Student: The target is a Dabb family protein from a Chloroflexaceae bacterium: MIRHMVLFRRHPDASDHQIAALLAMLRKLPETIPEIRSFEVANDEVGSDRSATFGLLSHFDDMAALRRYQEHPDHQAVVAHIRVLTEWSRTWDYTVETSESSETCDA

The starting nanobody, numbered sequentially, is: QVKLEESGGGSVQAGGSLRLSCAASGHTFRIDVMGWFRQVPGKEREGVARIDTPYKVSWYADSVRDRFTISQDNAKNTVYLQMNSLKLEDTAIYYCTLEYSGLDGFGPLKTVWGQGTQVTVSS

In silico complex, binder last:
Amino acid sequence: MIRHMVLFRRHPDASDHQIAALLAMLRKLPETIPEIRSFEVANDEVGSDRSATFGLLSHFDDMAALRRYQEHPDHQAVVAHIRVLTEWSRTWDYTVETSESSETCDA
Amino acid sequence: QVKLEESGGGSVQAGGSLRLSCAASGHTFRIDVMGWFRQVPGKEREGVARIDTPYKVSWYADSVRDRFTISQDNAKNTVYLQMNSLKLEDTAIYYCTLEYSGLDGFGPLKTVWGQGTQVTVSS
């Protein structure tokens, strides 16, 4: 399983309601992109000089699934909004061990 | 060297209209965002409008929403700002911007600024 993490820094000029609308768009991606196994979007709660503004944590079956997600038209449309509302984003993608033992249980 | 050439500034009465233009040249990178900032003397620069180059998604500051329209030419090197229903508070120096994130898309966006064009709204 691949974990896909992204941190974002909002533009200073973006309003809170514009950022909330962006978060709502992100949260709808699992409804139309079947590759997404899990998808969490949250605001940063610390707010330090080193903090991002918000981020996402998601999971995909493999790197090919992550690539199909990134190339999906609905994802690309949300990325256009990210470009005009954020100063930067950073990704961190890596393989995680899953609870696959629960998938092989006596069921 | 990348250059931004702004035009269309000037003086107009309140309620009037102006159209700003900004042409980018000399760049070797793909442009991600073009836009406009403005600055009133003694205040910080504030964003006015931005447009995403691939999908042409627009953002507007709340103070100009429904009055200003940002657009981009088909070659994606020129951005326009149509300013309607101008108010005295719209008086500022308007700066064109372009943003890019480099060849691999990592790191902070780099911003190139125009020289600025004066817009003056009078009663």

Tutor: Every structure and every effect on binding here comes from computation, not experiment.

Student: In the first round, does V57N with P108Q reduce the binder's predicted affinity?

Tutor: Yes, sharply. The binder's V57, in CDR2, rests on the target's helical residues A80 and H81, while its P108, in CDR3, only grazes target W88 and R90. With both replaced, no reliable pose emerges, so neither swap can be singled out. The starting design remains the parent sequence.

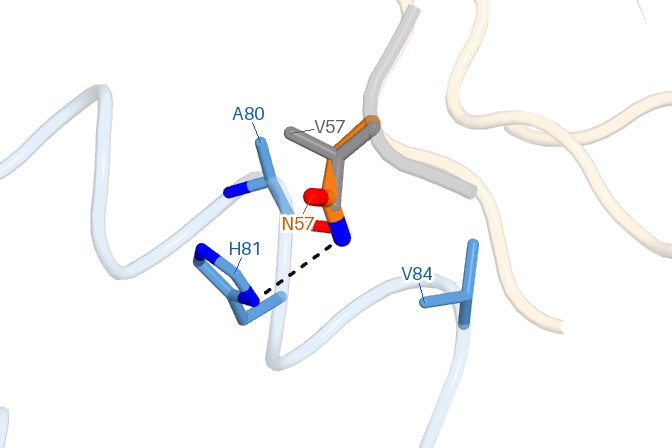
V57N near target A80, H81 and V84, with the old side chain gray, the new one orange and target residues blue. Here and below, any dashes link polar atoms that lie close in one sampled model; some don't hold up in repeat predictions, and the text doesn't count them.

Student: Is it true that L109V would leave binding unaffected?

Tutor: Yes, essentially unaffected in the prediction. This CDR3 leucine only brushes target E87, and the shorter valine makes no lasting contact, so there seems little to lose. The parent sequence stays.

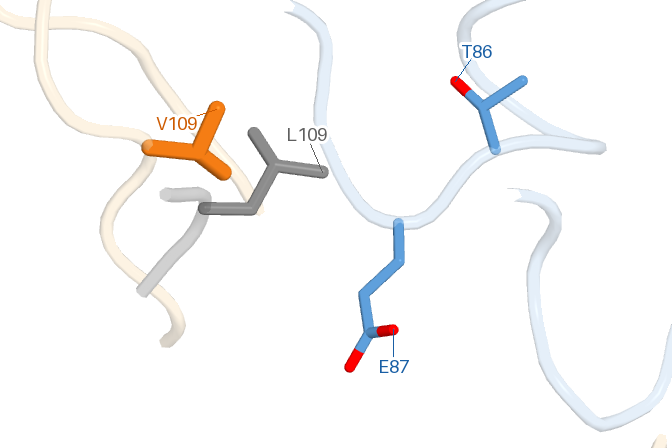
L109V beside target T86 and E87.

Student: What would you expect from D52S with L109Y?

Tutor: Expect stronger binding, probably. In CDR2, serine keeps the contact with target A80 but gives up the salt bridge to target R83, which the binder's D32 now engages. Tyrosine's ring lies against target R83, E87 and W88, and the residue hydrogen-bonds to target T86. That broad contact plausibly helps, though the swaps arrive together. Both enter the parent sequence.

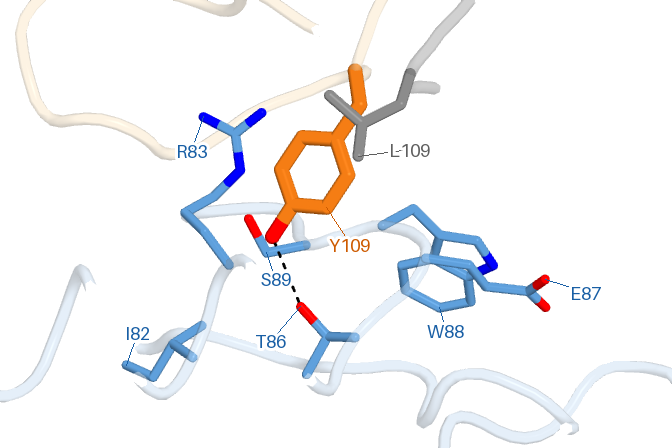
L109Y among target R83, T86, E87 and W88.

Student: Is Y109L something I'd regret ordering, binding-wise?

Tutor: Probably; predicted binding gets worse. Leucine holds none of tyrosine's contacts, and the binder's P108 also leaves target R90. Since S52 stays put, this isolates a contribution from tyrosine, presumably through its reach and hydrogen bonding. Y109 is kept.

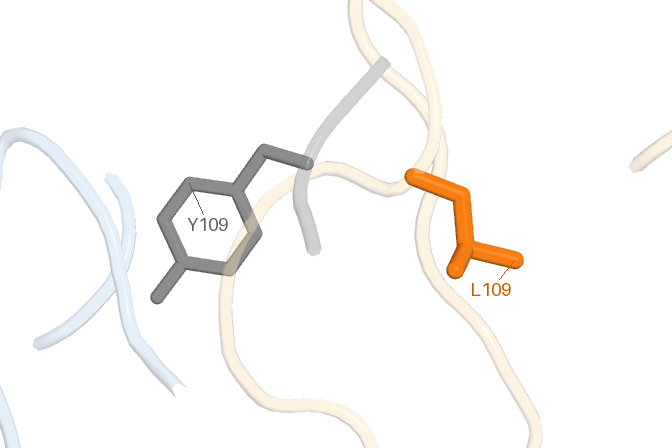
Y109L, with the old binder laid onto the new pose and no target residue close enough to draw.

Student: Suppose D32L were present. Would this become a poorer binder?

Tutor: Yes, the model predicts a poorer one. D32, in CDR1, sits against target R83 and pairs with its positive charge. Leucine cannot form that salt bridge and loses steady contact, which likely explains the drop. The aspartate stays.

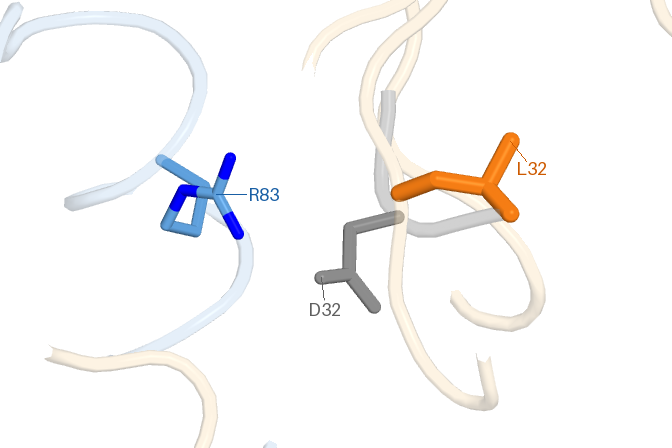
D32L next to target R83.

Student: Does G107S reduce predicted affinity?

Tutor: Yes, it does. This CDR3 glycine hydrogen-bonds through its backbone to S89, on a target strand; serine merely skims target R90. The binder also loses E99's salt bridge to target R83 and F106's packing against target F8 and I82. Glycine may permit a loop shape that serine disfavors, and it is retained.

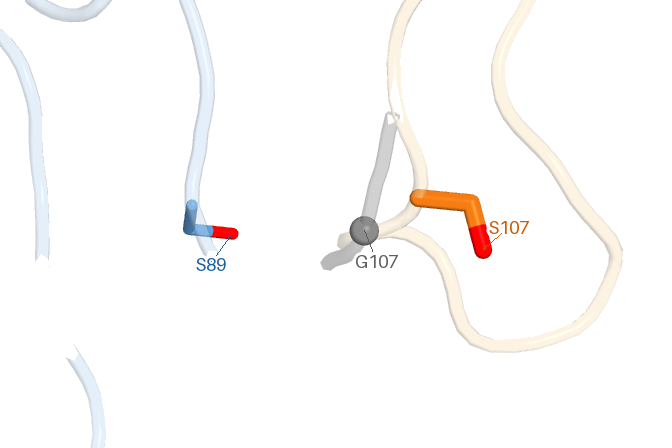
G107S by target S89.

Student: Is it true that V57Q with W59V would leave binding unaffected?

Tutor: No, predicted binding would drop. Glutamine finds hydrogen bonds to target Q18 and H81. Valine still touches target D13 and V84 and adds A14, but lacks the CDR2 tryptophan's hydrogen bond to Q18. The pose shifts, and the binder's D32 parts from target R83. The new contacts apparently fail to compensate, and neither swap is kept.

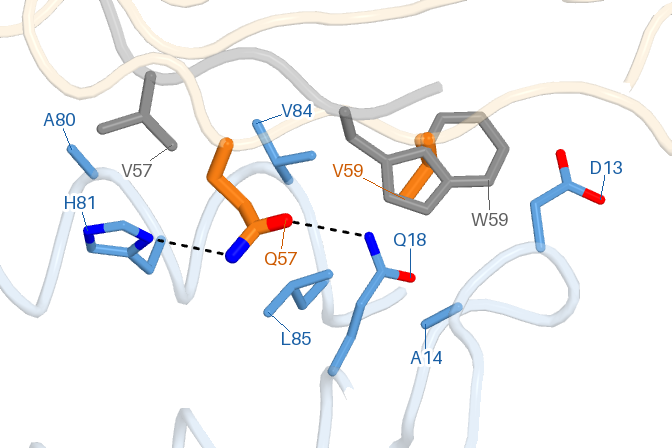
W59V and V57Q facing target D13, Q18, H81 and V84.

Student: What would you expect from D32V with F106W?

Tutor: Expect much weaker binding, likely. Valine forfeits the salt bridge to target R83. In CDR3, tryptophan keeps phenylalanine's contacts with target F8, H75, V79, I82 and T91 and adds V6. The lost charge pair echoes D32L, but the contacts don't explain why this drop is larger. The parent sequence stands.

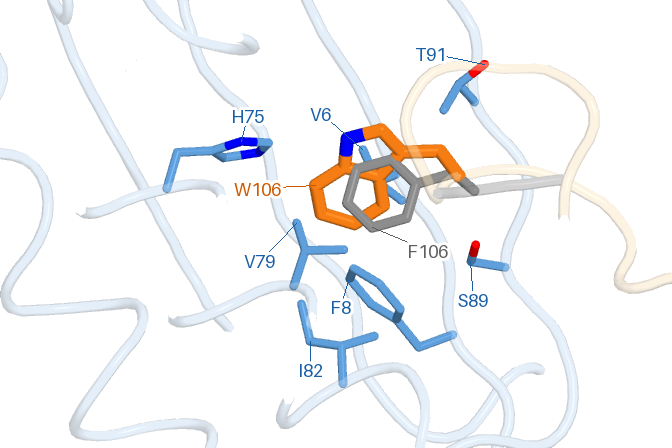
F106W among target V6, F8, H75, V79, I82 and T91.

Student: Would I regret ordering S52H with P108R?

Tutor: No, the pair improves predicted binding. Histidine keeps serine's contact with target A80 and also reaches R83. Arginine trades proline's packing on target R90 for a light touch on E87 and W88. CDR3 gives up some contacts, including the hydrogen bonds from binder S101 to target R83 and binder G107 to target S89. Histidine's fuller fit may outweigh that, but the credit can't be divided. Both swaps carry forward.

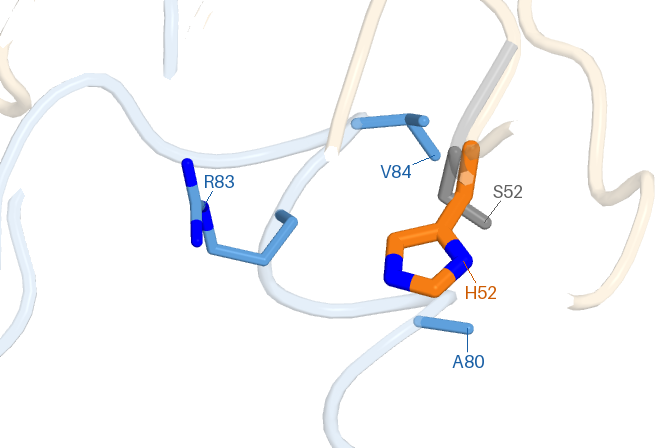
S52H against target A80, R83 and V84.

Student: Suppose W59G were present. Would the binder be poorer?

Tutor: Yes, far poorer, by the prediction. Tryptophan spans target D13, V84 and L85 and hydrogen-bonds to Q18; glycine hardly reaches V84. This lone swap suggests that the large ring matters for covering that partly hydrophobic patch. W59 remains.

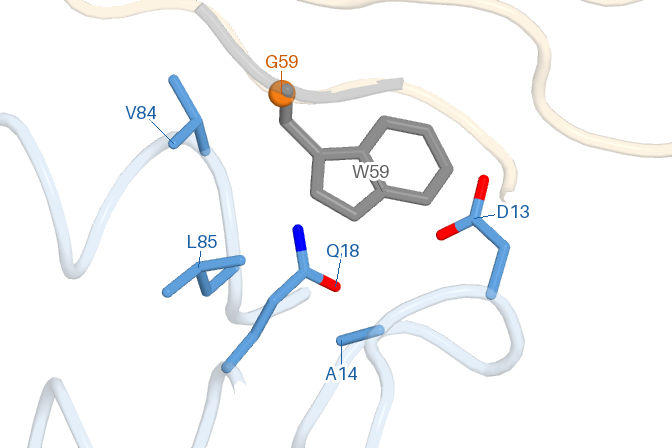
W59G opposite target D13, Q18, V84 and L85.

Student: Does H52K with F106I reduce predicted affinity?

Tutor: Yes, greatly, and the model cannot settle on a pose. The binder's H52 lies against target A80 and R83, whereas its F106 has no stable contact in this parent sequence. Lysine might be repelled by R83, but isoleucine could also disturb CDR3. Neither is adopted.

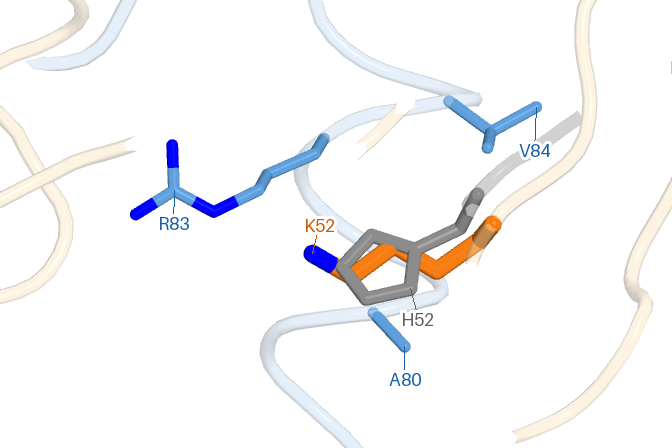
H52K near target A80, R83 and V84.

Student: Is it true that V33G would leave binding unaffected?

Tutor: No, predicted binding would fall steeply. This CDR1 valine packs against target R83, and with glycine there is no dependable pose. Removing the side chain may leave a gap or loosen the loop carrying the binder's D32. Valine stays.

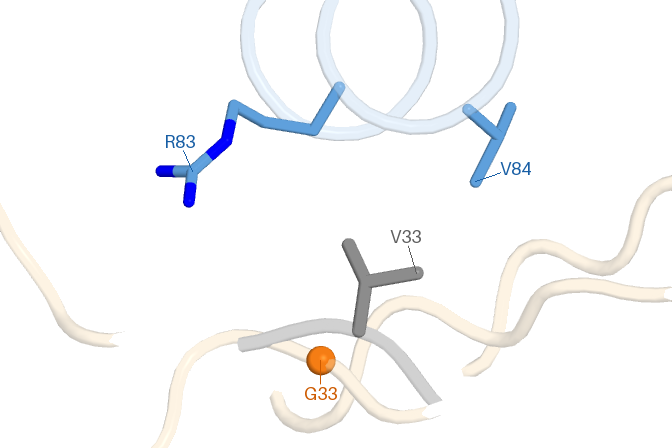
V33G by target R83 and V84.

Student: What would you expect from S58P?

Tutor: Expect stronger binding, probably. Neither serine nor proline holds a contact with the target, so contacts at this position don't explain it. Proline restricts the backbone and might steady CDR2 between the binder's V57 and W59. P58 joins the parent sequence.

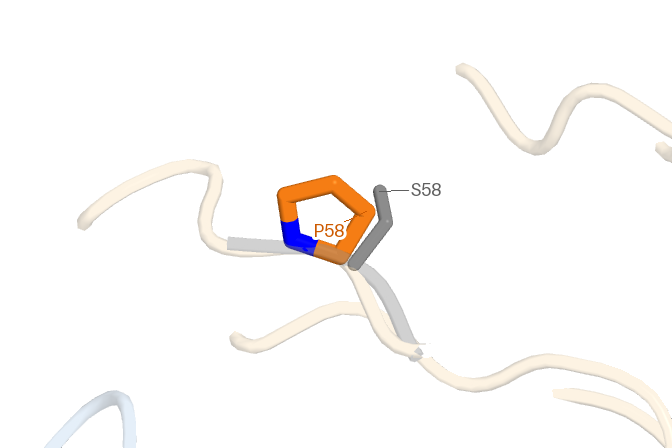
S58P, with no target residue near enough to draw.

Student: Is Y109K an order I'd regret?

Tutor: Probably; predicted binding gets much worse. Lysine hydrogen-bonds to the backbone of target T86 and E87 but loses tyrosine's packing on R83, E87 and W88. The binder's E99 loses its salt bridge to target R83, and its R108 comes close to the like-charged target R90. With leucine also falling short, the ring appears important. Tyrosine is retained.

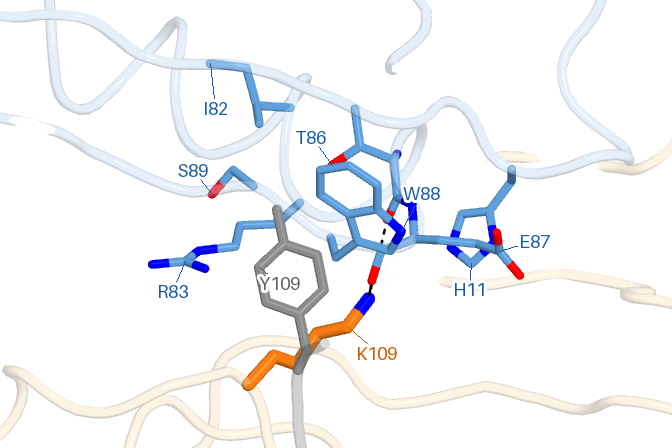
Y109K among target R83, T86, E87 and W88.

Student: Suppose S101E and F106P were present. Would the binder be poorer?

Tutor: Yes, poorer in the model. In CDR3, S101 just grazes target R83, and glutamate makes no steady contact despite its complementary charge. F106 now has a backbone hydrogen bond to target R90, which disappears with proline, a residue lacking an amide hydrogen. The binder's Y109 also slips off target T86, E87 and W88, suggesting a disturbed loop. Both swaps are dropped.

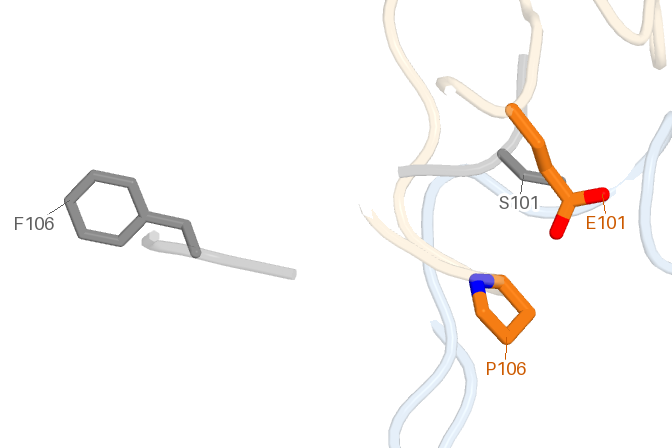
F106P and S101E, with the old binder laid onto the new pose and no target residue within drawing range.

Student: Does G107F reduce predicted affinity?

Tutor: Yes, it reduces it. In this parent sequence, glycine again pairs backbone to backbone with target S89. Phenylalanine loses that bond and leans on target R90 instead. Small serine and bulky phenylalanine both fare worse, so glycine's backbone freedom probably matters. It stays.

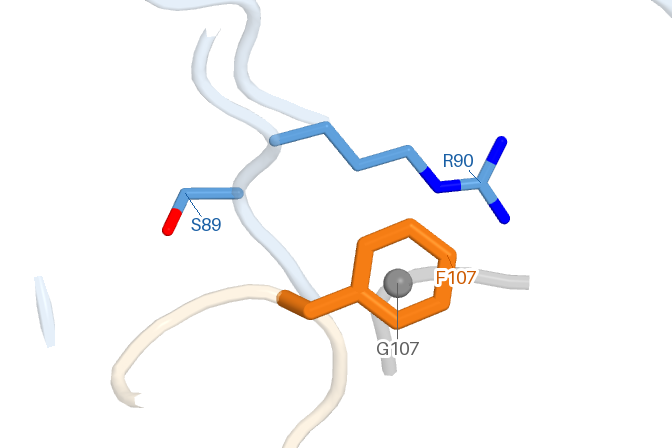
G107F beside target S89 and R90.

Student: Is it true that R50Y with Y55L would leave binding unaffected?

Tutor: No, predicted binding would drop heavily, with no trustworthy pose. Both positions are in CDR2. R50 lies against target H11 and V84 and hydrogen-bonds to V84's backbone; Y55 covers target Q76, A77 and A80 and hydrogen-bonds to Q76. Either loss could be responsible, and the parent sequence is unchanged.

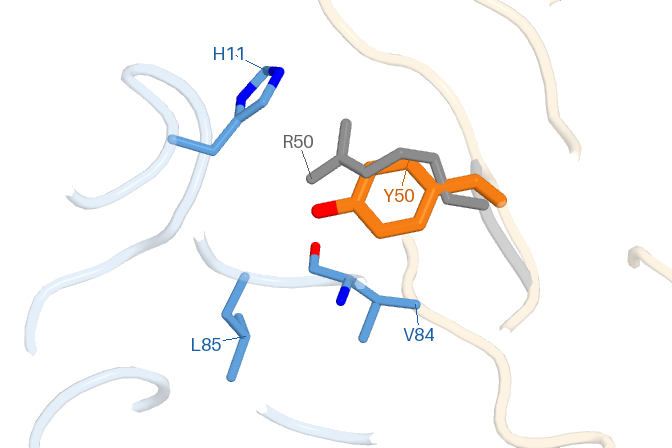
R50Y near target H11, V84 and L85, with the variant laid onto the earlier design's pose.

Student: What would you expect from Y55H with Y100R?

Tutor: Expect weaker binding, likely. Histidine still meets target Q76 and A80 but loses A77 and the hydrogen bond to Q76. At CDR3 position 100, tyrosine and arginine alike scarcely touch target R83. The shorter ring at 55 may be the cause, though added positive charge near R83 could contribute. Neither swap is kept.

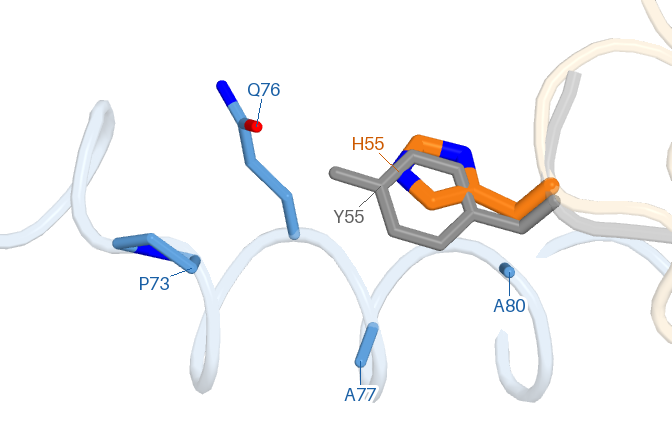
Y55H against target Q76, A77 and A80.

Student: Would I regret ordering R50E with Y55L?

Tutor: Probably; predicted binding gets far worse, and no credible pose is found. Glutamate cannot donate arginine's hydrogen bond to the backbone of target V84, and leucine has no hydroxyl for target Q76. Both replacements of R50 come with Y55L, so its own importance remains unresolved. The parent sequence holds.

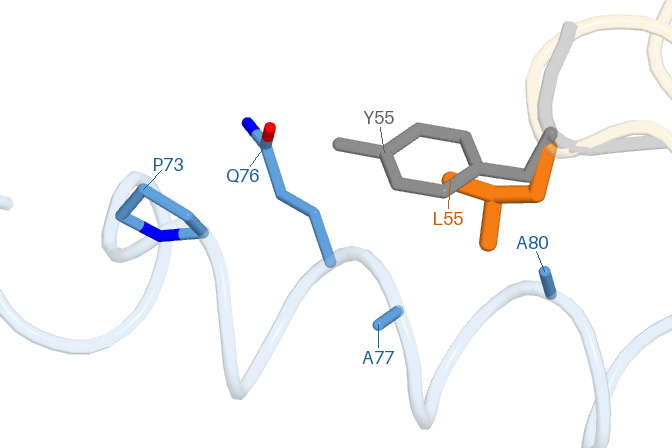
Y55L near target Q76, A77 and A80, with the variant laid onto the earlier design's pose.

Student: Which design comes out best overall?

Tutor: The one carrying D52H, S58P, P108R and L109Y, which has a confidently modelled interface and is predicted to bind far better than the start: QVKLEESGGGSVQAGGSLRLSCAASGHTFRIDVMGWFRQVPGKEREGVARIHTPYKVPWYADSVRDRFTISQDNAKNTVYLQMNSLKLEDTAIYYCTLEYSGLDGFGRYKTVWGQGTQVTVSS

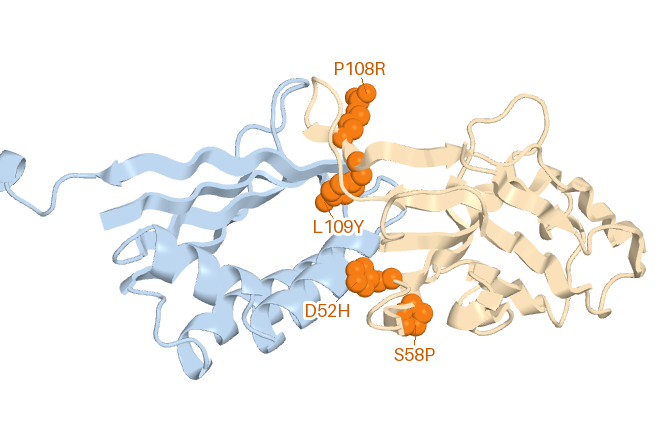
The final complex, with the target pale blue, the binder pale orange and side chains that differ from the start as orange spheres.

Student: So what does this target want from a binder?

Tutor: The predictions favor surrounding target R83 with acidic partners and close packing: the binder's D32 and E99 supply salt bridges, while its V33, H52 and Y109 lie against it. Aromatic residues that also hydrogen-bond suit the neighboring surface: binder W59 at target Q18, V84 and L85, binder Y109 at target T86 through W88, and, less certainly, binder Y55 at target Q76 through A80.

They also favor glycine at binder position 107, for backbone pairing with target S89, and proline at 58, perhaps as a brace. The binder's R50 and V57 look worth keeping, although they are only ever changed alongside other residues, and the same caveat applies to crediting H52 or R108.

In the binder, they argue against stripping the side chain from 33 or 59, removing the negative charge at 32, adding a side chain at 107, or replacing the ring at 109 with leucine or lysine.